# Substitutions in a minibinder against a WapI family immunity protein

The target was a WapI family immunity protein from Mucilaginibacter.

Target sequence: MLNKIQNQIQDIDPDLKIGSLYLWVEGYTADNQIGQGDMAYLKAPTLLDSENMVIFSPTSQAPLFSIRKLLNDLVNVYNNIEIQQAIEFEPVDSEFSLSLKNNFGQILLVIRYNSWSHNTNLEFEERIDQSYLPAIIRDLEKILERFA

Starting binder sequence: MYYLIIQPKDDDDYFFIKIPFDKDNIDKLKKLVDLYGDANYQFIFVDDDGEEEELTAEEVRDLIKELAQ

Backbone model:
């Protein structure tokens, strides 16, 4: 039974993949969010699927302005890969946050789950390289096109 | 490999954590049992064959203690 839910999630292509973090955009959190522009909140369940732990958070949400900021920050990192810099993705009222540190194309991801509703306070590190950034950027662009 | 799954008892809440039940994760396992050991969550132990057994927090703590030996 339990692996059944995990298998069902894996059958649906994520809207965004950042390292081991997967995110699906279900839509606006409510009808009154339509027409709010970048202040609108999206309902976006997340799955962290790392080699040592799997966490599914069905209640994650993010405002469009946070998604746009992440896109802009990642484009800047990709275009200036020789500059050591850090990005923070901290959606308001979200159950997760993400730090990205670029060191000459070697990227350290820190994914944090801080959820009041599920008592989660966990942190995960992984390393990726710059070659993964174009796909992340494209995914973010597609999300923003759907809701812009 | 042996796993511990933590999930809400509420069937409408699909939140879960799945973690290998091994010596490398003892500290995390202890923290998770303390964090989720109240009445709103269930612990499910999964063996090598995928067989599931629901355990109490005390039973999970006993298994962690045995694992640490």
């Amino acid at each position: 039974m339990l692996n059944k839910i995990q298998n069902q999630i894996q059958d649906i292509d994520p809207d965004l993949k950042i390292g081991s973090l997967y995110l699906w955009v279900e839509g606006y959190t409510a009808d009154n969010q339509i027409g709010q522009g970048d202040m609108a909140y999206l309902k976006a369940p997340t799955l962290l699927d790392s080699e040592n732990m799997v966490i599914f958070s069905p209640t994650s949400q993010a405002p469009l302005f946070s998604i746009r900021k992440l896109l802009n920050d990642l484009v800047n990192v990709y275009n200036n890969i020789e500059i050591q810099q850090a990005i923070e993705f901290e959606p308001v009222d979200s159950e997760f946050s993400l730090s990205l540190k670029n060191n000459f194309g070697q990227i350290l991801l820190v994914i944090r789950y801080n959820s009041w509703s599920h008592n989660t306070n966990l942190e995960f590190e992984e390393r990726i390289d710059q070659s993964y950034l174009p796909a992340i950027i494209r995914d973010l662009e597609k999300i923003l096109e759907r809701f812009a | 490999m042996y796993y511990l799954i933590i999930q809400p008892k509420d069937d409408d809440d699909y939140f879960f954590i799945k973690i290998p039940f091994d010596k490398d994760n003892i500290d995390k396992l202890k923290k998770l049992v303390d964090l989720y050991g109240d009445a709103n969550y269930q612990f499910i132990f999964v063996d090598d064959d995928g067989e599931e057994e629901e355990l109490t927090a005390e039973e999970v703590r006993d298994l962690i203690k045995e694992l640490a030996q």

All structures and binding effects described here were computed, and none was measured.

## 1. Variant Y36K

In the starting binder, the first template, Y36 on helix 1 lay against target H118 and hydrogen-bonded to its backbone and to target T120. With lysine there, predicted binding was about the same, and the template was kept. K36 preserved the hydrogen bonds without the ring's packing, suggesting that a polar group mattered more than an aromatic one.

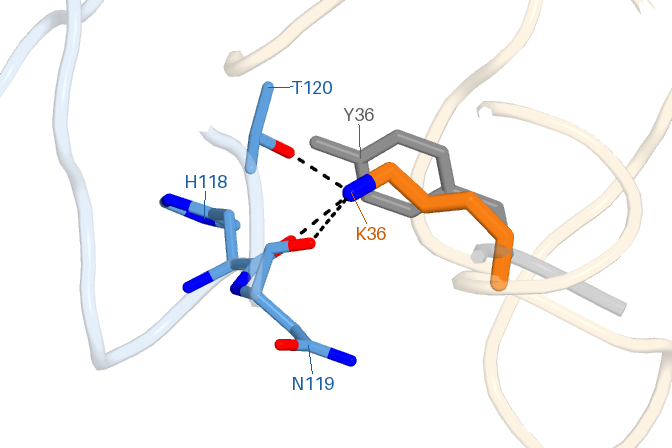
Y36K, with the old side chain in gray, the new one in orange and target H118, N119 and T120 in blue. Here and below, any dashes link polar atoms that lie close in one sampled model; some don't hold up in repeat predictions, and the text doesn't count them.

## 2. Variant Y36F

Phenylalanine removed only the hydroxyl of binder Y36, its hydrogen-bonding link to target H118 and T120. The variant was predicted to bind far more weakly and was discarded. It could not be placed reliably on the target, but the contrast with lysine pointed to the lost hydrogen bonds.

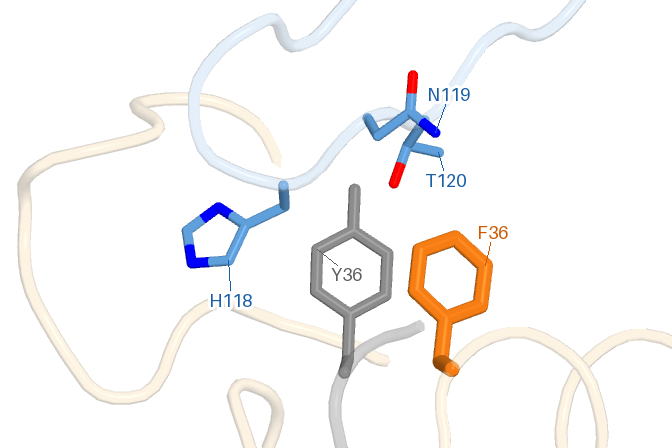
Y36F beside target H118, N119 and T120.

## 3. Variant D13Y

Binder D13, a loop residue that touched and hydrogen-bonded to target H118, became tyrosine. This substitution was computed to be highly unfavorable, so aspartate stayed. No dependable model of the complex emerged. A bulky ring may have been unable to reproduce the short carboxylate's interaction with the histidine.

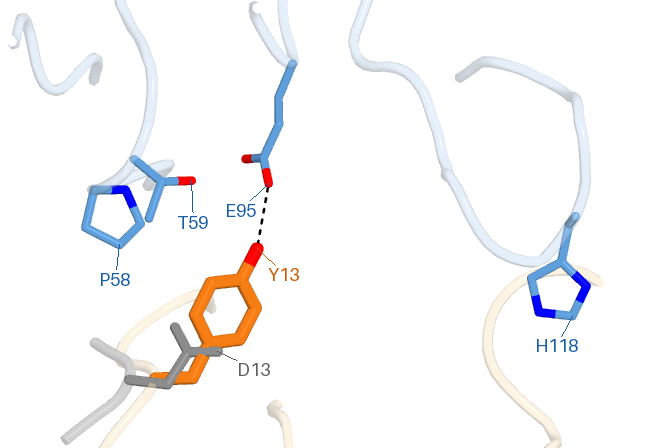
D13Y with target P58, T59, E95 and H118.

## 4. Variant P20K

Lysine replaced binder P20, which sat in strand 2 against target N52. The variant was expected to be a much stronger binder and became the template.

K20 kept that contact, formed a backbone-to-backbone hydrogen bond with N52 and also bonded to the backbone of target E51. Binder N25 now touched N52 too. Proline lacks an amide hydrogen, so replacing it probably extended the pairing between binder and target strands. How much the lysine side chain itself contributed was not isolated.

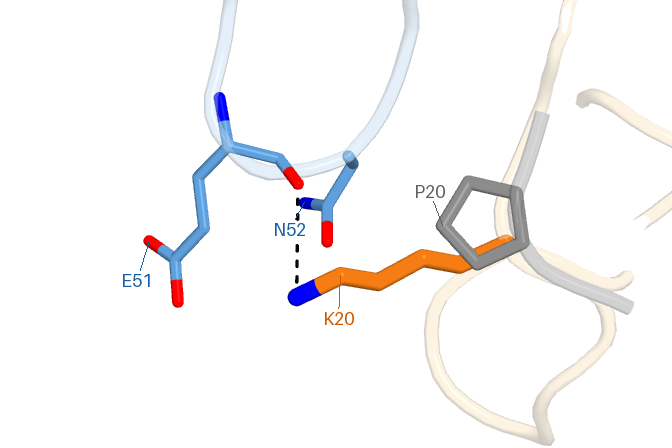
P20K next to target E51 and N52.

## 5. Variant L35D

Binder L35, in helix 1, only grazed target N119 and was changed to aspartate. The result was predicted to bind more tightly, and D35 joined K20 in the template. The aspartate touched and hydrogen-bonded to target T120, while binder K28 and Y36 gained contact with target M53 and H118, respectively. A polar residue probably suited this polar patch better than a loosely engaged leucine.

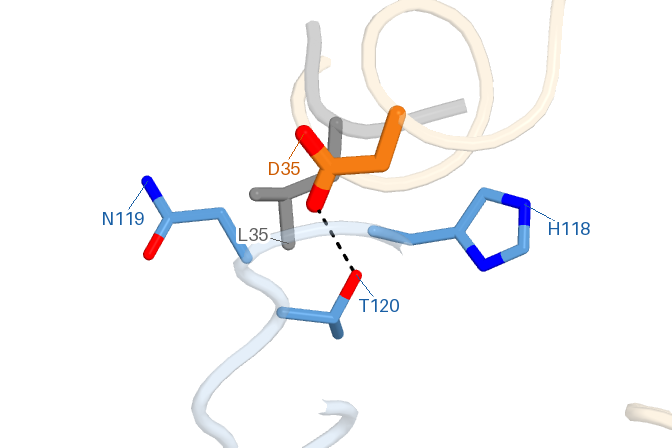
L35D near target H118, N119 and T120.

## 6. Variant I5V

Binder I5, in strand 1, rested on target L2. Shortening it to valine was predicted to be tolerated, without a gain that would change the template. V5 still reached L2, and binder F15 picked up a contact with target F56. The extra methyl group of isoleucine appeared dispensable here.

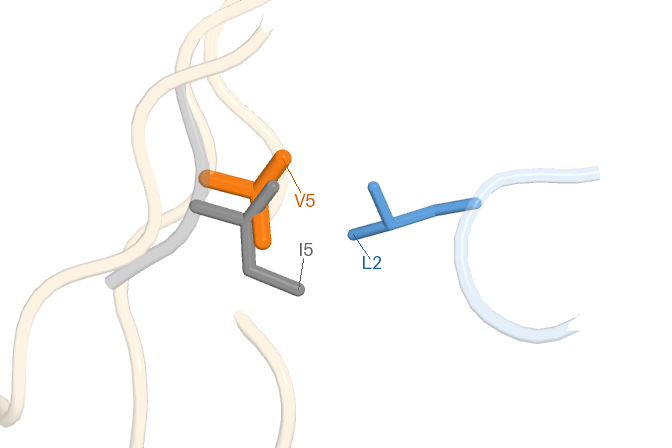
Binder I5V beside target L2.

## 7. Variant I17V

The same shortening was applied to binder I17, which lay in strand 2 against target M53 and I55. It was predicted to be severely damaging and was not kept. V17 held on to I55 but lost M53. Despite some new contacts elsewhere, binder I5 also left target L2, and binder Y14 left target I5 and P58. The full isoleucine was probably needed to fill this hydrophobic site and seat the strand.

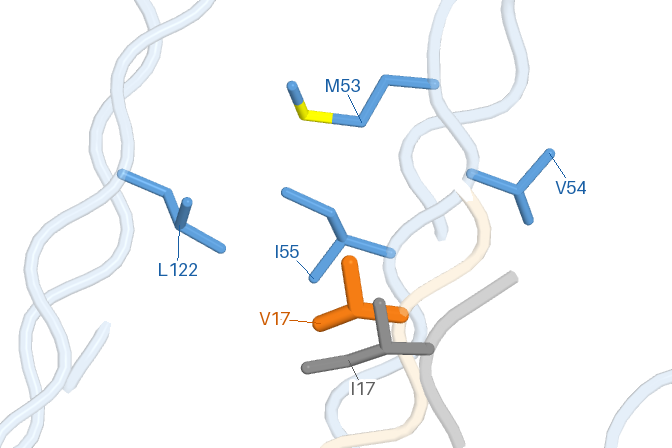
I17V among target M53, V54, I55 and L122.

## 8. Variant F16P

Proline replaced binder F16, a strand 2 residue that touched target L2, Q6, V54 and F56 and paired with the F56 backbone. Much weaker binding was predicted, and the template stood. The binder shifted, and P16 packed only against target M1 and L2, although a backbone hydrogen bond to F56 survived. Losing the large nonpolar ring was a likely cause, perhaps compounded by proline's poor fit in a strand.

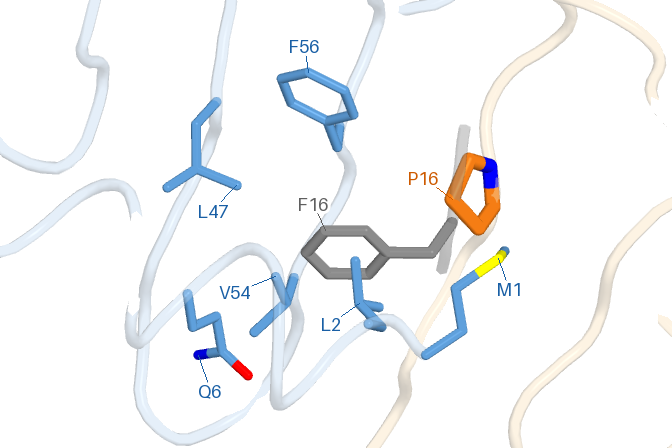
F16P with target M1, L2, Q6, V54 and F56.

## 9. Variant Y36H

In the template carrying K20 and D35, binder Y36 leaned on target H118 but lacked its original hydrogen bonds. Substituting histidine was computed to be favorable, and H36 was carried forward.

H36 hydrogen-bonded to target T120 and to the backbones of H118 and N119. Binder D13 and F15 regained contact with H118, although binder D35 lost its hydrogen bond to T120. The compact polar ring probably reached these partners more easily than tyrosine did, consistent with the role for hydrogen bonding that lysine and phenylalanine had suggested.

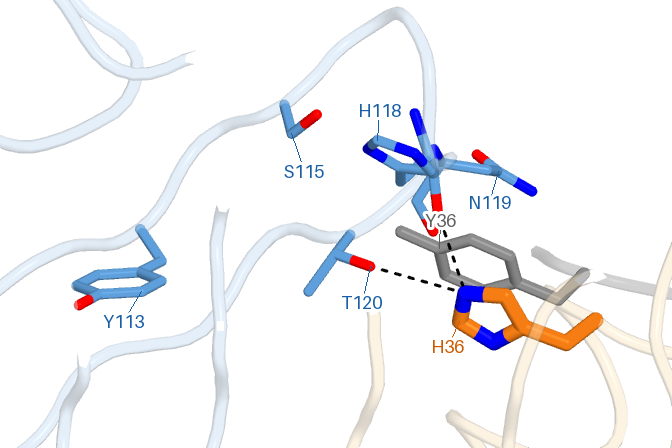
Y36H amid target Y113, S115, H118, N119 and T120.

## 10. Variant Y2Q

Binder Y2, a loop residue with no lasting target contact, became glutamine. The variant was expected to bind about as well as the template and was not adopted. Q2 likewise made no steady contact, and the gains and losses elsewhere, around target L2 and I5, apparently had little net effect.

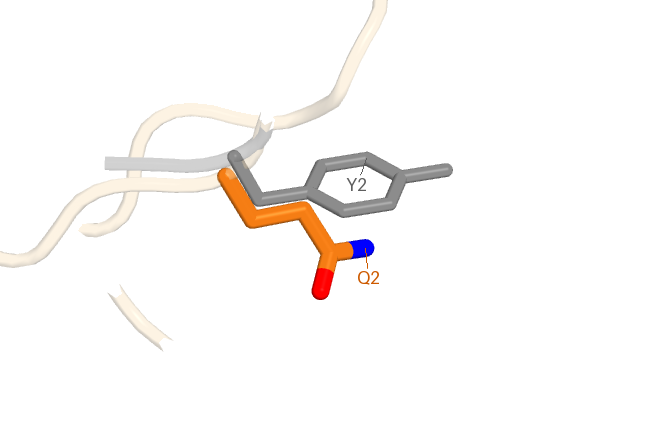
Y2Q, with no target residue close enough to be drawn.

## 11. Variant D12P

Proline was placed at binder D12, a loop position that did not steadily engage the target. This variant was expected to be a far weaker binder and was set aside. P12 made no steady contact either, but neighboring D13 lost its hydrogen bond and packing with target H118, and binder I44 left target L2. Proline restricts backbone geometry and may have disfavored the loop shape that presented D13.

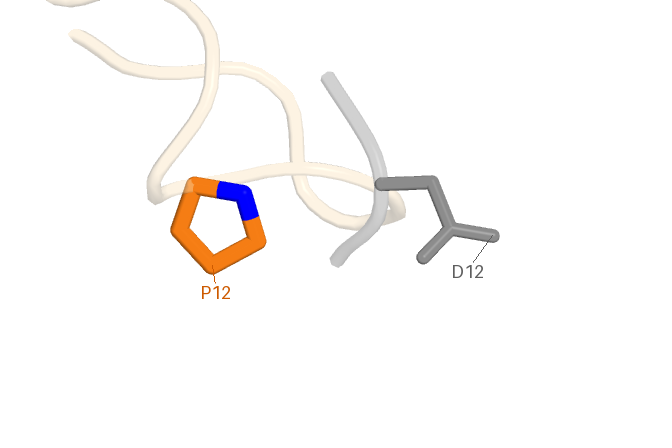
D12P, with the old binder laid onto the new pose and no target residue near enough to show.

## 12. Variant L29G

Binder L29, in helix 1, had no persistent contact with the target. Its replacement by glycine was computed to be unfavorable, and leucine was retained. G29 also lacked steady contacts, but strand 2 rearranged its interactions: binder I17 and I19 lost target M53, K20 lost its bond to the target E51 backbone, and I17 now met target T120 and L122. Glycine probably loosened the helix and its support for that strand.

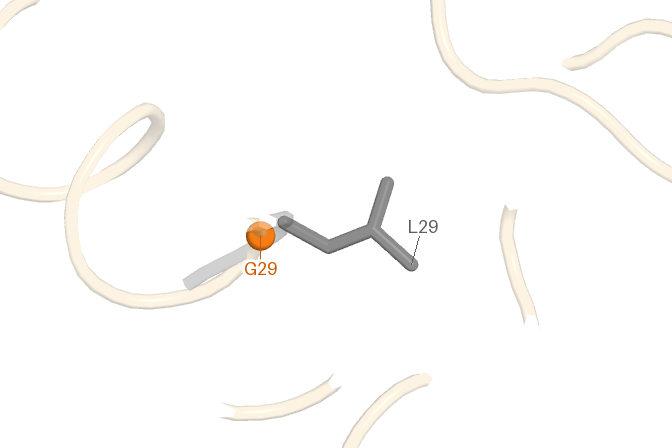
L29G, with no target residue within drawing range.

## 13. Variant E52D

Binder E52, in strand 4, touched target L2 and hydrogen-bonded to its backbone and to target N3. Shortening it to aspartate was computed to be roughly neutral, leaving the template unchanged. D52 no longer engaged the target steadily, and binder F16 took up a contact with L2 as I44 lost one. The glutamate's bonds therefore seemed to contribute little.

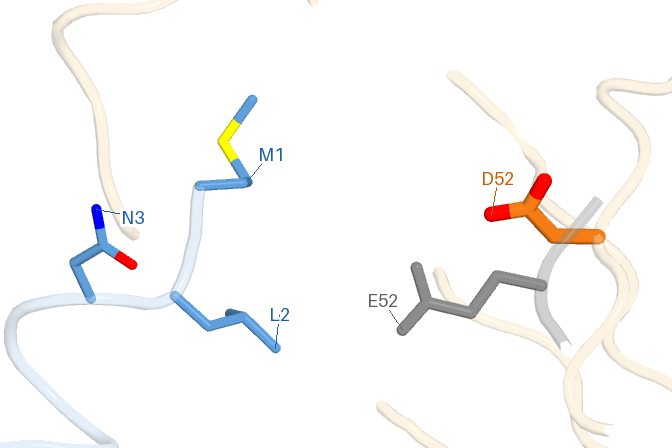
Binder E52D near target M1, L2 and N3.

## 14. Variant K18Q

Glutamine replaced binder K18, which touched target I5 from strand 2 and paired with the backbone of target V54. Predicted binding hardly changed, and lysine stayed. Q18 lost the contact with target I5 but kept the backbone hydrogen bond, which was probably this position's main contribution.

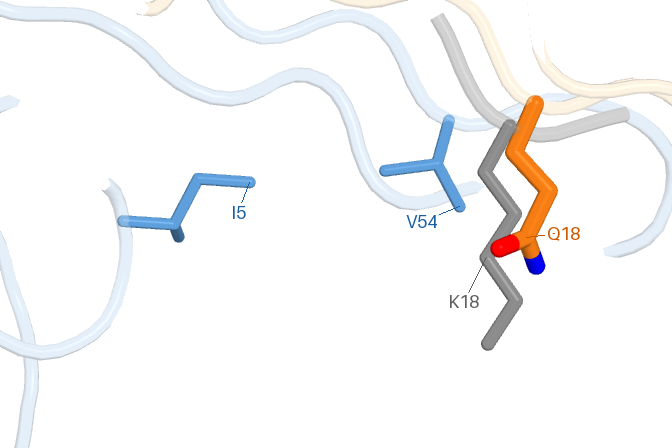
K18Q beside target I5 and V54.

## 15. Variant F16H

Binder F16, now resting on target I5, V54 and F56 and still paired with the F56 backbone, became histidine. The variant was predicted to bind more weakly and was dropped. In a shifted pose, H16 kept its F56 interactions but traded target I5 and V54 for M1 and L2, while binder D13 and F15 lost target H118. Together with the proline result, this suggested that the greasy patch favored a large nonpolar ring.

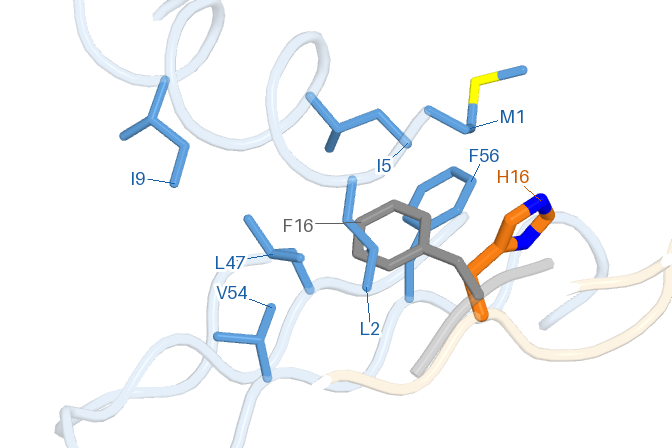
F16H with target M1, L2, I5, V54 and F56.

## 16. Variant K18M

Binder K18, still touching target I5 and bonded to the target V54 backbone, was changed to methionine. The substitution was predicted to be tolerated but brought no clear advantage, so it was not kept. M18 preserved the backbone bond and lay against V54 instead of target I5. As with glutamine, side-chain identity seemed secondary.

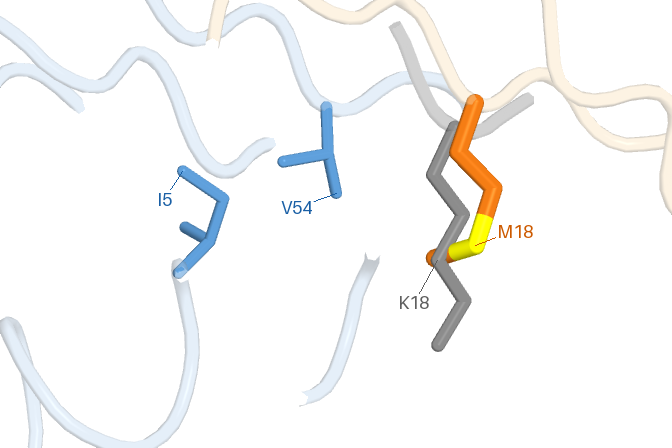
K18M alongside target I5 and V54.

## 17. Variant I5L

Leucine replaced binder I5, which in this template touched target N3 and I5. The variant was expected to be neither a stronger nor a weaker binder, and isoleucine remained. L5 contacted target L2 instead. Like valine, it suggested that this site accepted aliphatic side chains of different shapes.

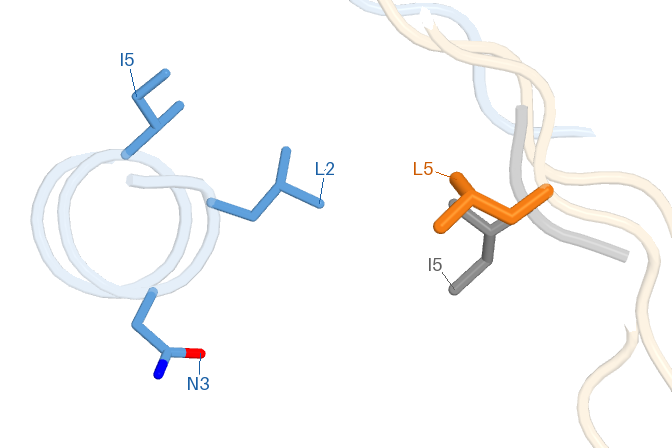
Binder I5L near target L2, N3 and I5.

## The final design and what the target favored

The best design combined P20K, L35D and Y36H and was predicted to bind far more tightly than the starting binder.

Final binder sequence: MYYLIIQPKDDDDYFFIKIKFDKDNIDKLKKLVDDHGDANYQFIFVDDDGEEEELTAEEVRDLIKELAQ

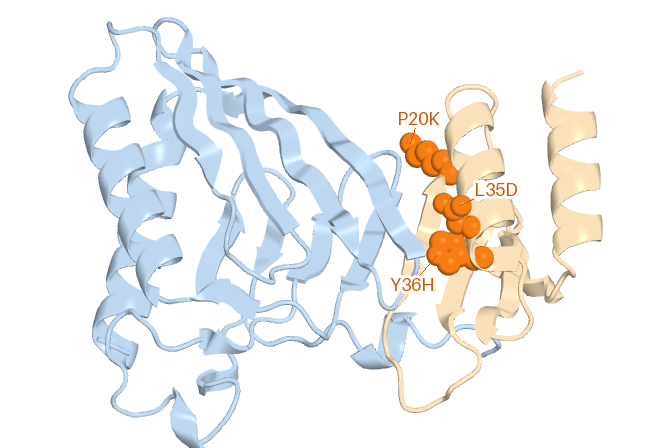
The whole final complex, with the target in pale blue, the binder in pale orange and the side chains from P20K, L35D and Y36H as orange spheres.

The predictions favored an interface built on binder strand 2, paired through the backbone at positions 16, 18 and 20 with target F56, V54 and N52. Position 16 did best with phenylalanine's nonpolar ring, and position 17 with an isoleucine spanning target M53 and I55. Position 20 favored lysine over proline, with a free backbone amide and, in the final model, a salt bridge to target E51.

Around target H118, N119 and T120, the predictions favored polar binder residues: aspartate at 13 and 35, and a hydrogen-bonding side chain at 36, preferably histidine. Binder positions 2, 5, 18 and 52 tolerated the substitutions tried.

The models argued against proline or histidine at binder position 16, a shorter side chain at 17, tyrosine at 13 and phenylalanine at 36. They also disfavored proline at 12 and glycine at 29, positions that made no steady target contact but probably held the binding residues in place.